# Recognition of a Four-Helix Bundle Protein by an Antibody Fv

The surface this antibody covers on its target, a four-helix bundle protein, combines helix faces with adjoining loops. Aliphatic and aromatic side chains lie among acidic and basic ones, and the loops offer backbone groups for hydrogen bonding.

Target sequence: MNHADIEGMTNSRMTNDECQSAESPVYDLEERTAAFAETVIDFVLEIDRGPVTSPLISQLVRSATSVGANYCEADDAESKKDFRHKIGLCRKEARETKYWFRMVVRAMPETKKAARSLWKEANELHLIFSKIRCSCDKA

Starting Fv: VH: QVQLVQSGAEVKKPGSSVKVSCKASGYTDTDYPLSWVRQAPGQGLEWIGGIDLLLNTINYNAKFQGRVTITVDKSTTTAYMELSSLRSEDTAVYFCARDIMKGLPSGMDVWGQGTTVTVSS VL: DIQMTQSPSSLSASVGDRVTITCKASQSINWRLAWYQQKPGKAPKFLIYAADDLDSGVPDRFSGSGSGTDFTLTISSLQPEDFATYFCQQYKRLPLTFGQGTKLEIK

Predicted structure:
């Protein structure tokens, strides 16, 4: 993903001009999850590695990148049932990412400010996928 | 139970703007995507754009670039579509419509009654 | 943009007939297709989503089928109230796009 995708995601809120000037709107959730993962990678690259932090960092990166990876699979799903399953996986990975942020902050309290904004995005993604999954069951 | 009620018919001159309202009733959940669709006389359906409050995004059909603005007043559960620089080919019935599922396009299960906009010189 | 092409553009049929309307997408939309019924002067009425799922309250004489690029709406035994124009719509990619419509006339 290129630099413009991150900027597009951070500017793709409720403003008409930001949406029209940025990326294709059909990619918003795909781009949003990718930008989230990239920001998490940047965050982790600044953390000193050691016996405690290395395993936590590994888990955080795996779960954060899996949110978008599972969304790509949902977008390509060949059935509505498979779509629901993949959205459920997106939800689970977003929830797990919140947990790993809590663990990283415990091990490295100096990361709290940077981690808080990313935790909020993970929480929003968790909510979004929860609502999408729930509405898939209405049929 | 869910209804979308639109504002009344409008007659406009070329070059002016029109703002159509779409008020939701019978539900309080704003997580469903809402779209604006128009239909010129004797023609098919054309998507103008939509708003997704769950994702915090607004998307427009490039055909209307720079001429359309979609807004929402959450306190009154009312969406608005404003189309500027009107031309005679903008004469159409304008609908708002809500998707059946939250968060992503999924088929529009609730439609407003339509607002006729006539652009004549 | 994904173009949706319906066939036929119009047809006449009698009460009791089996009617088939097709919709072809310019690229794969997997299963993300909806069908609508529209009567003159009215808003479209939602019939089918996900290619083959009937909306609540839609009579079971309506059915949808297909996947990928080729989709079909079938009315198994045409009733007088089925006189209308029918539209397909893809929702896999923005902009959302509709077929040009099929006008069904009762003879």
């Amino acid at each position: 993903m290129n630099h413009a995708d991150i900027e597009g995601m951070t500017n793709s809120r409720m403003t008409n001009d930001e949406c029209q000037s940025a990326e294709s709107p059909v990619y918003d959730l795909e781009e949003r999850t990718a930008a989230f993962a990239e920001t998490v990678i940047d965050f982790v690259l600044e953390i000193d590695r050691g016996p405690v932090t290395s395993p936590l960092i590994s888990q955080l990166v795996r779960s954060a990148t899996s949110v978008g990876a599972n969304y790509c699979e949902a977008d390509d799903a060949e059935s509505k049932k498979d779509f629901r399953h993949k959205i459920g996986l997106c939800r689970k990975e977003a929830r797990e990412t919140k947990y790993w942020f809590r663990m990283v902050v415990r091990a490295m309290p100096e990361t709290k400010k940077a981690a808080r904004s990313l935790w909020k995005e993970a929480n929003e993604l968790h909510l979004i996928f929860s609502k999408i999954r729930c509405s898939c069951d209405k049929a | 139970q869910v209804q979308l009620v639109q504002s009344g018919a409008e007659v406009k001159k070329p070059g002016s703007s029109v703002k159509v309202s779409c008020k939701a009733s019978g539900y309080t959940d704003t997580d469903y995507p809402l779209s604006w669709v128009r239909q010129a006389p004797g023609q098919g359906l054309e998507w103008i754009g939509g708003i997704d409050l769950l994702l915090n995004t607004i998307n427009y059909n490039a055909k209307f670039q720079g001429r359309v603005t979609i807004t929402v007043d959450k306190s009154t559960t009312t969406a608005y579509m404003e189309l500027s620089s009107l031309r005679s080919e903008d004469t159409a019935v304008y609908f708002c419509a809500r998707d059946i599922m939250k968060g992503l396009p999924s088929g529009m299960d609730v439609w407003g009654q339509g607002t006729t906009v006539t652009v004549s010189s | 943009d994904i173009q949706m092409t319906q066939s036929p553009s119009s047809l006449s049929a009698s009460v009791g007939d089996r009617v088939t309307i097709t919709c072809k997408a310019s690229q794969s939309i997997n299963w993300r297709l909806a069908w609508y019924q529209q009567k003159p002067g009215k808003a479209p009425k939602f019939l089918i989503y996900a290619a083959d799922d009937l909306d609540s309250g839609v009579p079971d004489r309506f059915s949808g089928s297909g996947s990928g690029t080729d989709f079909t709406l079938t009315i198994s035994s045409l009733q007088p109230e089925d006189f209308a124009t029918y539209f397909c719509q893809q929702y896999k990619r923005l902009p959302l796009t509709f077929g040009q419509g099929t006008k069904l006339e009762i003879k």

All structures and binding effects described here are computed predictions, not experimental findings. Numbering runs sequentially along each chain, and antibody residues are marked heavy or light.

At the start, heavy Leu54 and Leu55 rest against target Ile128, and heavy Asp31 pairs with target Lys131. Light Trp31 and Arg32 meet target Phe83, while light Asp53 pairs with target Lys80. Each trial mutates the working design, the best found so far.

## Trial 1

Computationally, the binder with methionine in place of heavy Asn56, lysine in place of light Arg32, isoleucine in place of light Asp52 and glutamate in place of light Asp53 binds less favorably than the starting design. Methionine preserves contact with target Arg13. Lysine keeps the salt bridge to target Asp75 but loses Phe83 and the Ala74 backbone, and glutamate touches target Lys80 without pairing with it. These light-chain losses plausibly contribute.

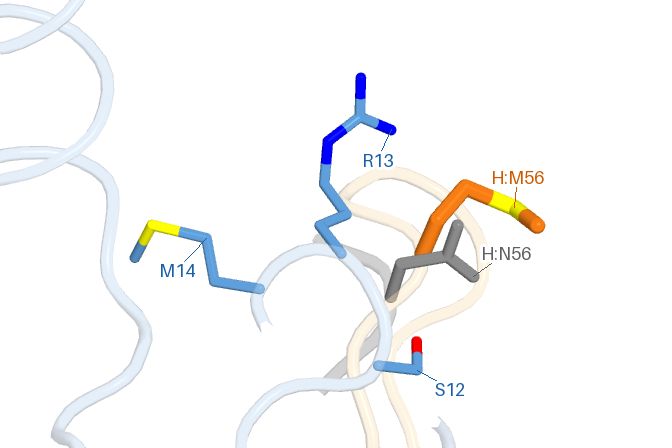
Methionine in place of heavy Asn56 near target Arg13, with the old side chain gray, the new one orange and target residues blue. Dashes in these pictures mark polar contacts in a single prediction; the text counts only contacts that most of the models share.

## Trial 2

With arginine in place of heavy Ile51, asparagine in place of light Asp53 and valine in place of light Leu94, the modelled complex appears far less stable than the working design. Valine gains target Tyr27, but arginine only grazes the target, and neutral asparagine gives up the salt bridge to target Lys80, a likely cost.

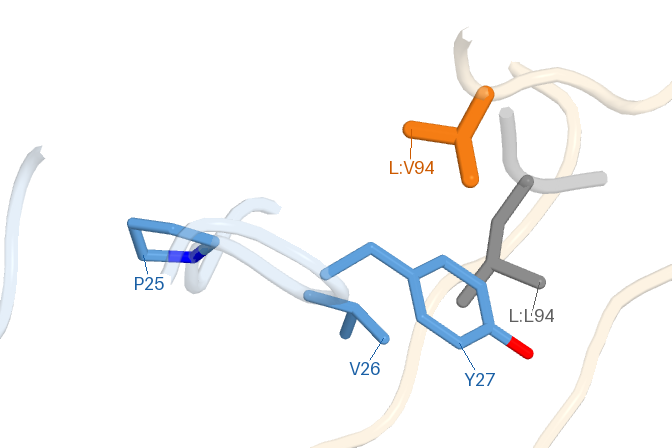
Valine in place of light Leu94, with target Pro25, Val26 and Tyr27.

## Trial 3

Glutamate in place of heavy Leu54, leucine in place of heavy Asn56 and phenylalanine in place of light Asp52 together reduce predicted affinity sharply. Glutamate pairs with target Lys131, but heavy Asp31 loses that same partner, and heavy position 54 no longer covers target Ile128. A hydrophobic contact seems to be spent merely to relocate a salt bridge.

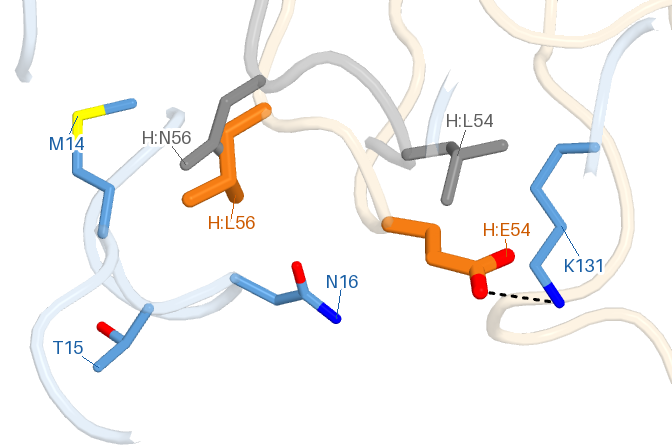
Leucine and glutamate in place of heavy Asn56 and Leu54, with target Met14 and Lys131 and the old binder overlaid on the new pose.

## Trial 4

The binder with arginine in place of heavy Asn56 and alanine in place of heavy Thr57 is computed to bind more favorably, and becomes the working design. Where asparagine touched target Arg13, arginine pairs with target Glu124, apparently outweighing repulsion from nearby target Arg32. Alanine only brushes target Tyr27, though the two CDR-H2 mutations are not tested separately.

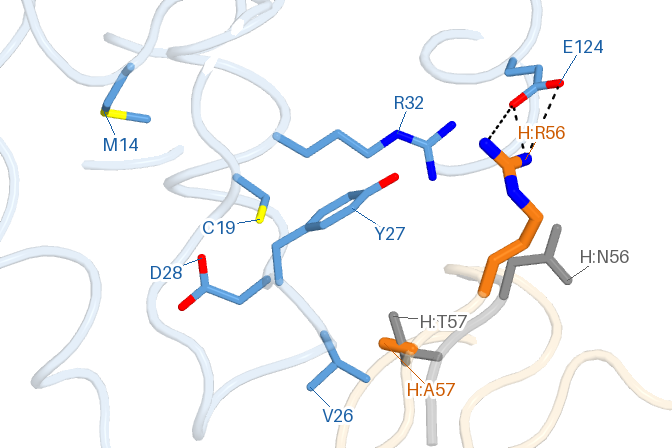
Arginine and alanine in place of heavy Asn56 and Thr57, with target Tyr27, Arg32 and Glu124.

## Trial 5

Carrying asparagine in place of heavy Arg56 and proline in place of heavy Ile100, the modelled complex appears much less stable. The salt bridge to target Glu124 disappears, as does a backbone hydrogen bond from heavy Leu55 to target Arg32. The isoleucine had no lasting contact, so any harm from proline may come through the shape of CDR-H3.

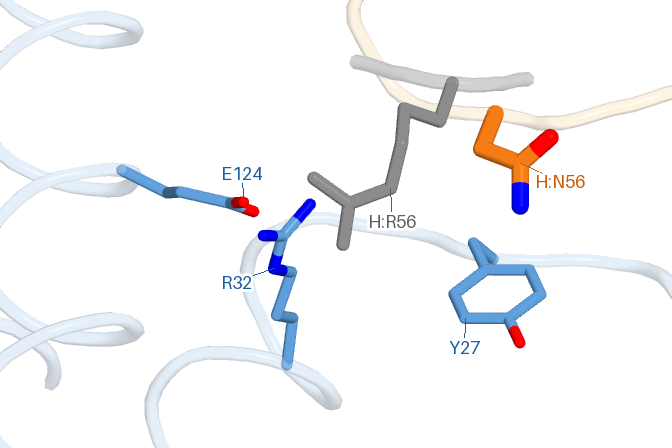
Asparagine in place of heavy Arg56, with target Tyr27, Arg32 and Glu124.

## Trial 6

Asparagine in place of heavy Arg56, threonine in place of heavy Ser106 and proline in place of light Leu94 are predicted to lower affinity greatly. Proline reaches target Tyr27, while threonine stays out of contact. The clearest loss is again the pairing with target Glu124.

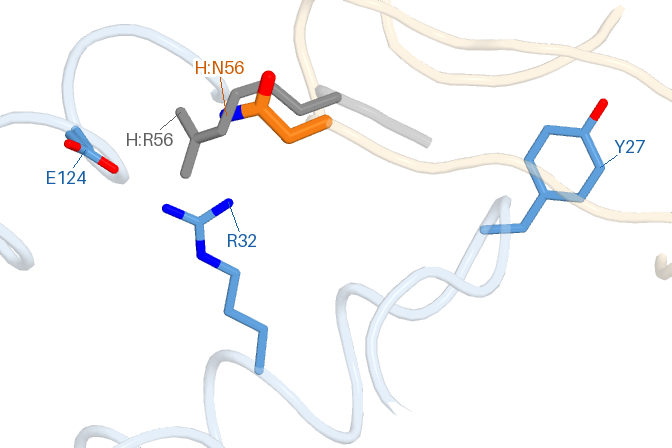
Target Tyr27, Arg32 and Glu124 around asparagine in place of heavy Arg56.

## Trial 7

Computationally, the binder with isoleucine in place of heavy Leu55 and proline in place of heavy Ile100 binds far less favorably. Isoleucine retains leucine's contacts with target Leu29, Arg32 and Ile128, though heavy Asp31 no longer lies against target Lys131. The contacts explain little; proline, shared with trial 5, is a reasonable suspect.

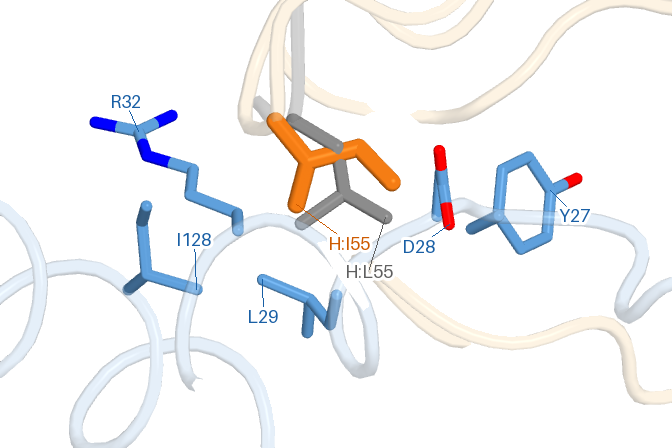
Isoleucine in place of heavy Leu55, with target Leu29, Arg32 and Ile128 and the old binder overlaid on the new pose.

## Trial 8

With tyrosine in place of heavy Arg56 and tryptophan in place of heavy Lys102, the predicted complex appears far less stable. Tyrosine finds no steady partner to replace target Glu124. Tryptophan leans on target Lys131, but the backbone hydrogen bond to target Ser135 goes. Aromatic bulk seems a poor exchange for these polar links.

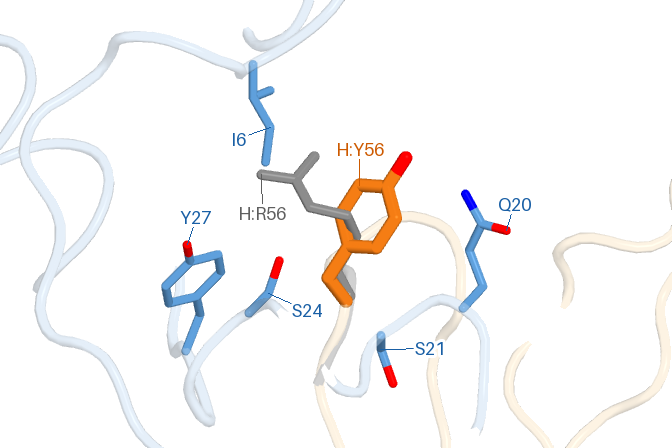
Tyrosine in place of heavy Arg56, with target Gln20, Ser24 and Tyr27 and the old binder overlaid on the new pose.

## Trial 9

Asparagine in place of heavy Leu55, serine in place of heavy Met101, lysine in place of light Arg32 and asparagine in place of light Arg93 strongly reduce predicted affinity. The polar heavy-chain replacements give up close contact with target Leu29, Ile128 and Cys136. Lysine again keeps only the salt bridge to target Asp75, suggesting that arginine's flat guanidinium group supplies more than charge.

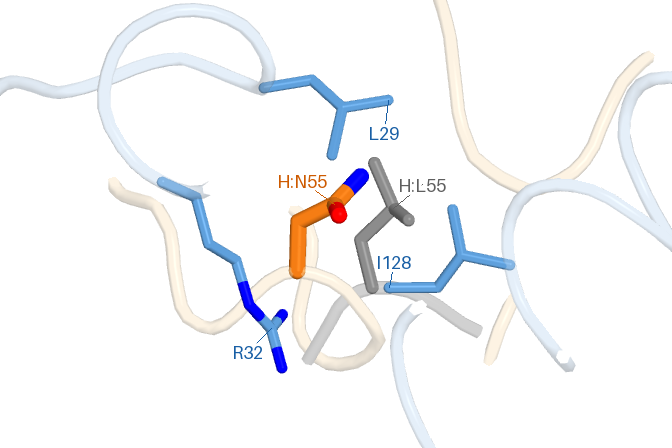
Asparagine in place of heavy Leu55, with target Leu29, Arg32 and Ile128.

## Trial 10

The binder with leucine in place of heavy Asn59, aspartate in place of light Trp31 and glutamate in place of light Asp53 is computed to bind much less favorably. Tryptophan spans target Glu78, Ser79, Lys80 and Phe83. Aspartate bonds to the target Lys80 backbone but covers only Glu78, a like charge. Glutamate again misses the salt bridge to target Lys80.

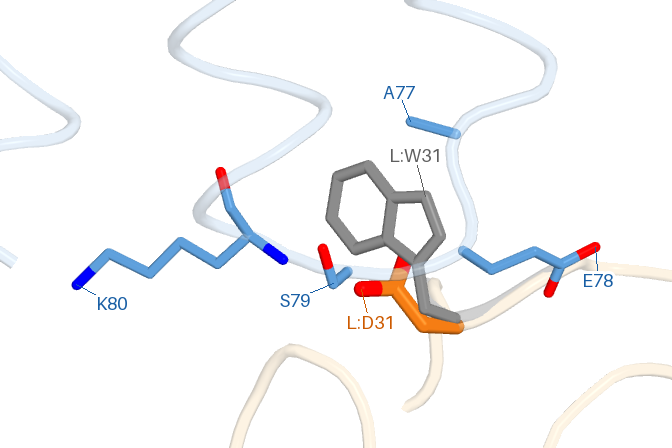
Aspartate in place of light Trp31, with target Ala77 through Lys80 and the old binder overlaid on the new pose.

## Trial 11

Carrying leucine in place of heavy Met101, tyrosine in place of heavy Lys102, serine in place of light Trp31 and glutamine in place of light Asp52, the modelled complex appears far less stable. The old residues engaged both the target Ser135 region and the target Lys80 region. No reliable binding geometry emerges, so the new contacts cannot be assessed.

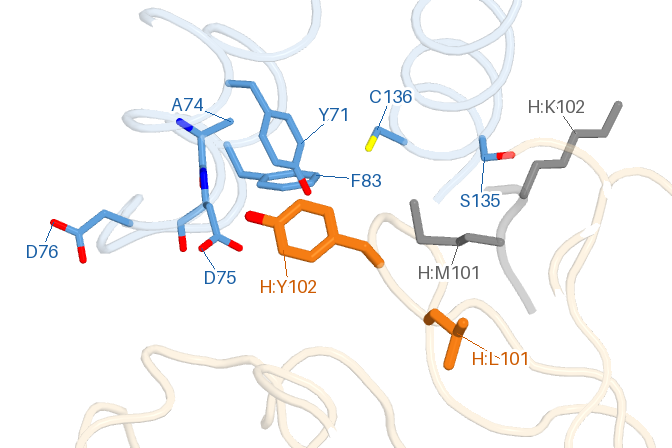
Tyrosine and leucine in place of heavy Lys102 and Met101, overlaid on the earlier pose with target Phe83, Ser135 and Cys136.

## Trial 12

Serine in place of heavy Asp52, isoleucine in place of heavy Leu55, proline in place of heavy Lys102 and glycine in place of heavy Ser106 enhance predicted affinity, and all enter the working design. Proline nestles against target Lys131 and Ser135, replacing a backbone hydrogen bond. Isoleucine keeps leucine's partners; serine and glycine have none. Heavy Met101 reaches target Phe83 and heavy Leu104 reaches target Leu29, although light Arg32 loses its salt bridge. Better overall packing may explain the gain.

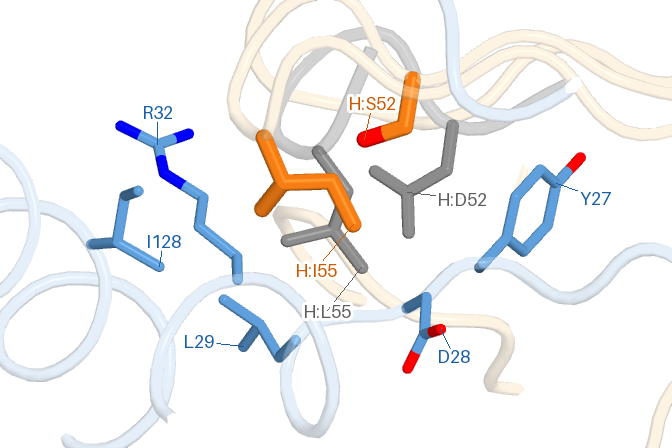
Isoleucine and serine in place of heavy Leu55 and Asp52, with target Tyr27, Leu29 and Ile128.

## Trial 13

Computationally, the binder with leucine in place of heavy Ile55, asparagine in place of heavy Arg56 and glycine in place of light Asn30 binds less favorably. Leucine holds the same partners. Likelier costs are arginine's salt bridges, now to both target Glu121 and Glu124, and the contacts of light Asn30 with target Ala77 and Glu78.

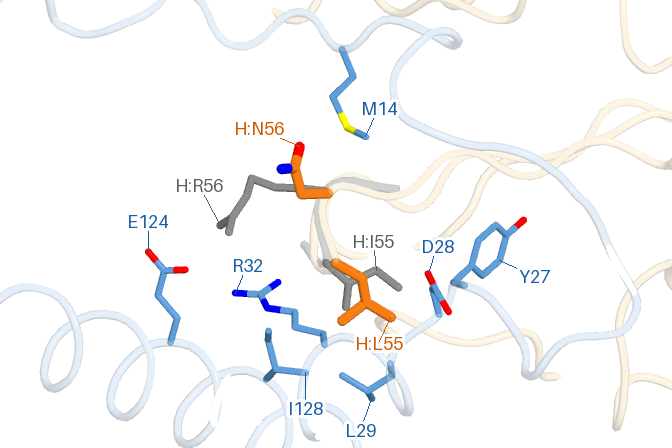
Asparagine and leucine in place of heavy Arg56 and Ile55, with target Leu29, Glu124 and Ile128.

## Trial 14

With leucine in place of heavy Ile55, aspartate in place of heavy Ile100, phenylalanine in place of heavy Pro102 and proline in place of light Leu94, the predicted complex appears much less stable. Aspartate gains polar links to target Ser135 and Lys138. However, phenylalanine loses proline's fit against target Lys131 and Ser135, and heavy positions 55 and 104 both leave target Leu29. The new bonds apparently cannot repay the lost packing.

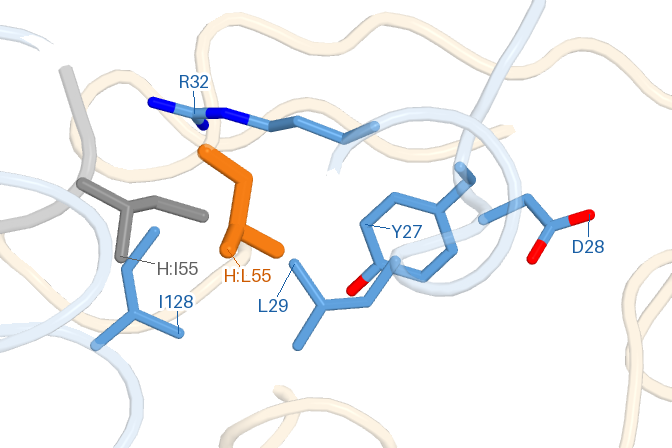
Leucine in place of heavy Ile55, with target Leu29, Arg32 and Ile128.

## Trial 15

Asparagine in place of heavy Arg56 with proline in place of heavy Ile100 greatly reduces predicted affinity, as in trial 5. The salt bridges to target Glu121 and Glu124 vanish, heavy Met101 leaves target Phe83, and proline merely skims target Ser135.

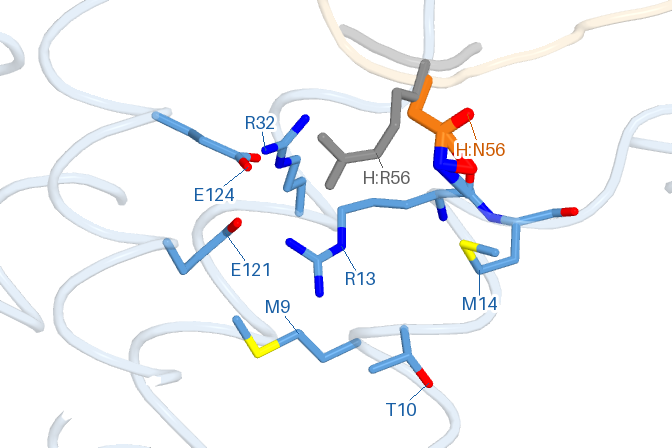
Asparagine in place of heavy Arg56, with target Thr10, Glu121 and Glu124.

## Trial 16

The binder with leucine in place of heavy Arg56, isoleucine in place of heavy Met101 and asparagine in place of light Lys92 is computed to bind far less favorably. Removing two positive charges breaks their pairings with target Glu121, Glu124 and Asp76, though light Arg93 takes over the last. Isoleucine, shorter than methionine, misses target Phe83.

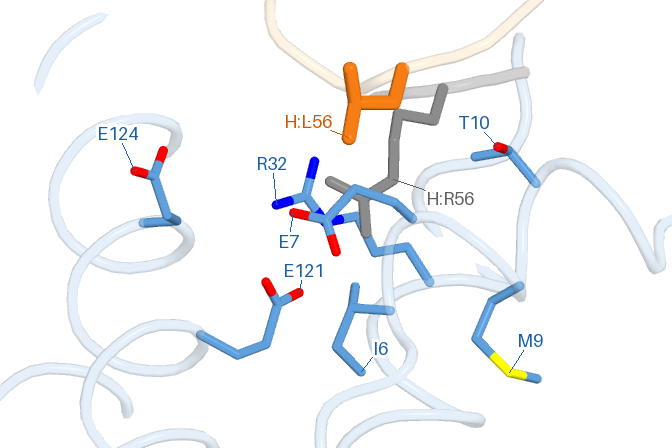
Leucine in place of heavy Arg56, with target Arg32, Glu121 and Glu124.

## Trial 17

Asparagine in place of heavy Arg56, serine in place of heavy Asp99 and alanine in place of light Asn30 enhance predicted affinity, and all are kept. Arginine's salt bridges go, but in the shifted pose asparagine hydrogen-bonds to the backbone of target Ser24 and, through its own backbone, to Val26. Heavy Asn59 bonds to the target Tyr27 backbone, and light Arg32 regains its pairing with target Asp75.

Alanine keeps contact with target Glu78 but drops the bond to Ala77. Serine has no steady contact. Because earlier returns to asparagine fared worse, these companion mutations may enable the new fit indirectly.

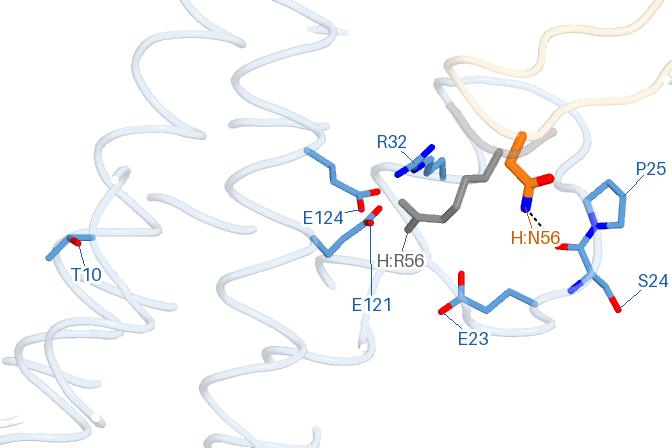
Asparagine in place of heavy Arg56, with target Ser24, Pro25, Glu121 and Glu124.

## The final design

The best design combines the mutations of trials 4, 12 and 17, with heavy position 56 back at asparagine. It is predicted to bind far better than the start.

Final Fv: VH: QVQLVQSGAEVKKPGSSVKVSCKASGYTDTDYPLSWVRQAPGQGLEWIGGISLLINAINYNAKFQGRVTITVDKSTTTAYMELSSLRSEDTAVYFCARSIMPGLPGGMDVWGQGTTVTVSS VL: DIQMTQSPSSLSASVGDRVTITCKASQSIAWRLAWYQQKPGKAPKFLIYAADDLDSGVPDRFSGSGSGTDFTLTISSLQPEDFATYFCQQYKRLPLTFGQGTKLEIK

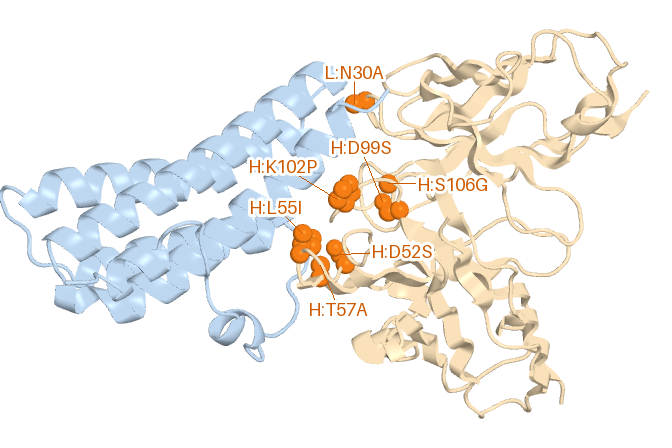
The final complex, with the target pale blue, the binder pale orange and side chains that differ from the start as orange spheres.

## What the target wants

On the heavy chain, the predictions favor aliphatic side chains at positions 54, 55 and 104, covering target Leu29, Ile128 and Ile132. Heavy Asp31 and a compact proline at heavy 102 flank target Lys131. Heavy 56 depends on context: arginine suits target Glu121 and Glu124, while asparagine prevails only where CDR-H2 bonds along the target backbone from Ser24 to Tyr27.

On the light chain, they favor the broad ring of Trp31 across the target's Ala77 to Phe83 stretch, light Arg32 between target Asp75 and Phe83, and aspartates at light 52 and 53 beside target Lys80.

They disfavor polar residues at heavy 54 and 55, proline at heavy 100, aromatics at heavy 102 and small residues at light 31. Even the charge-preserving lysine at light 32 and glutamate at light 53 occur only in poorer designs. Since every trial combines mutations, these preferences are inferences, but they suggest preserving side-chain shape and hydrophobic cover before adding new charge pairs.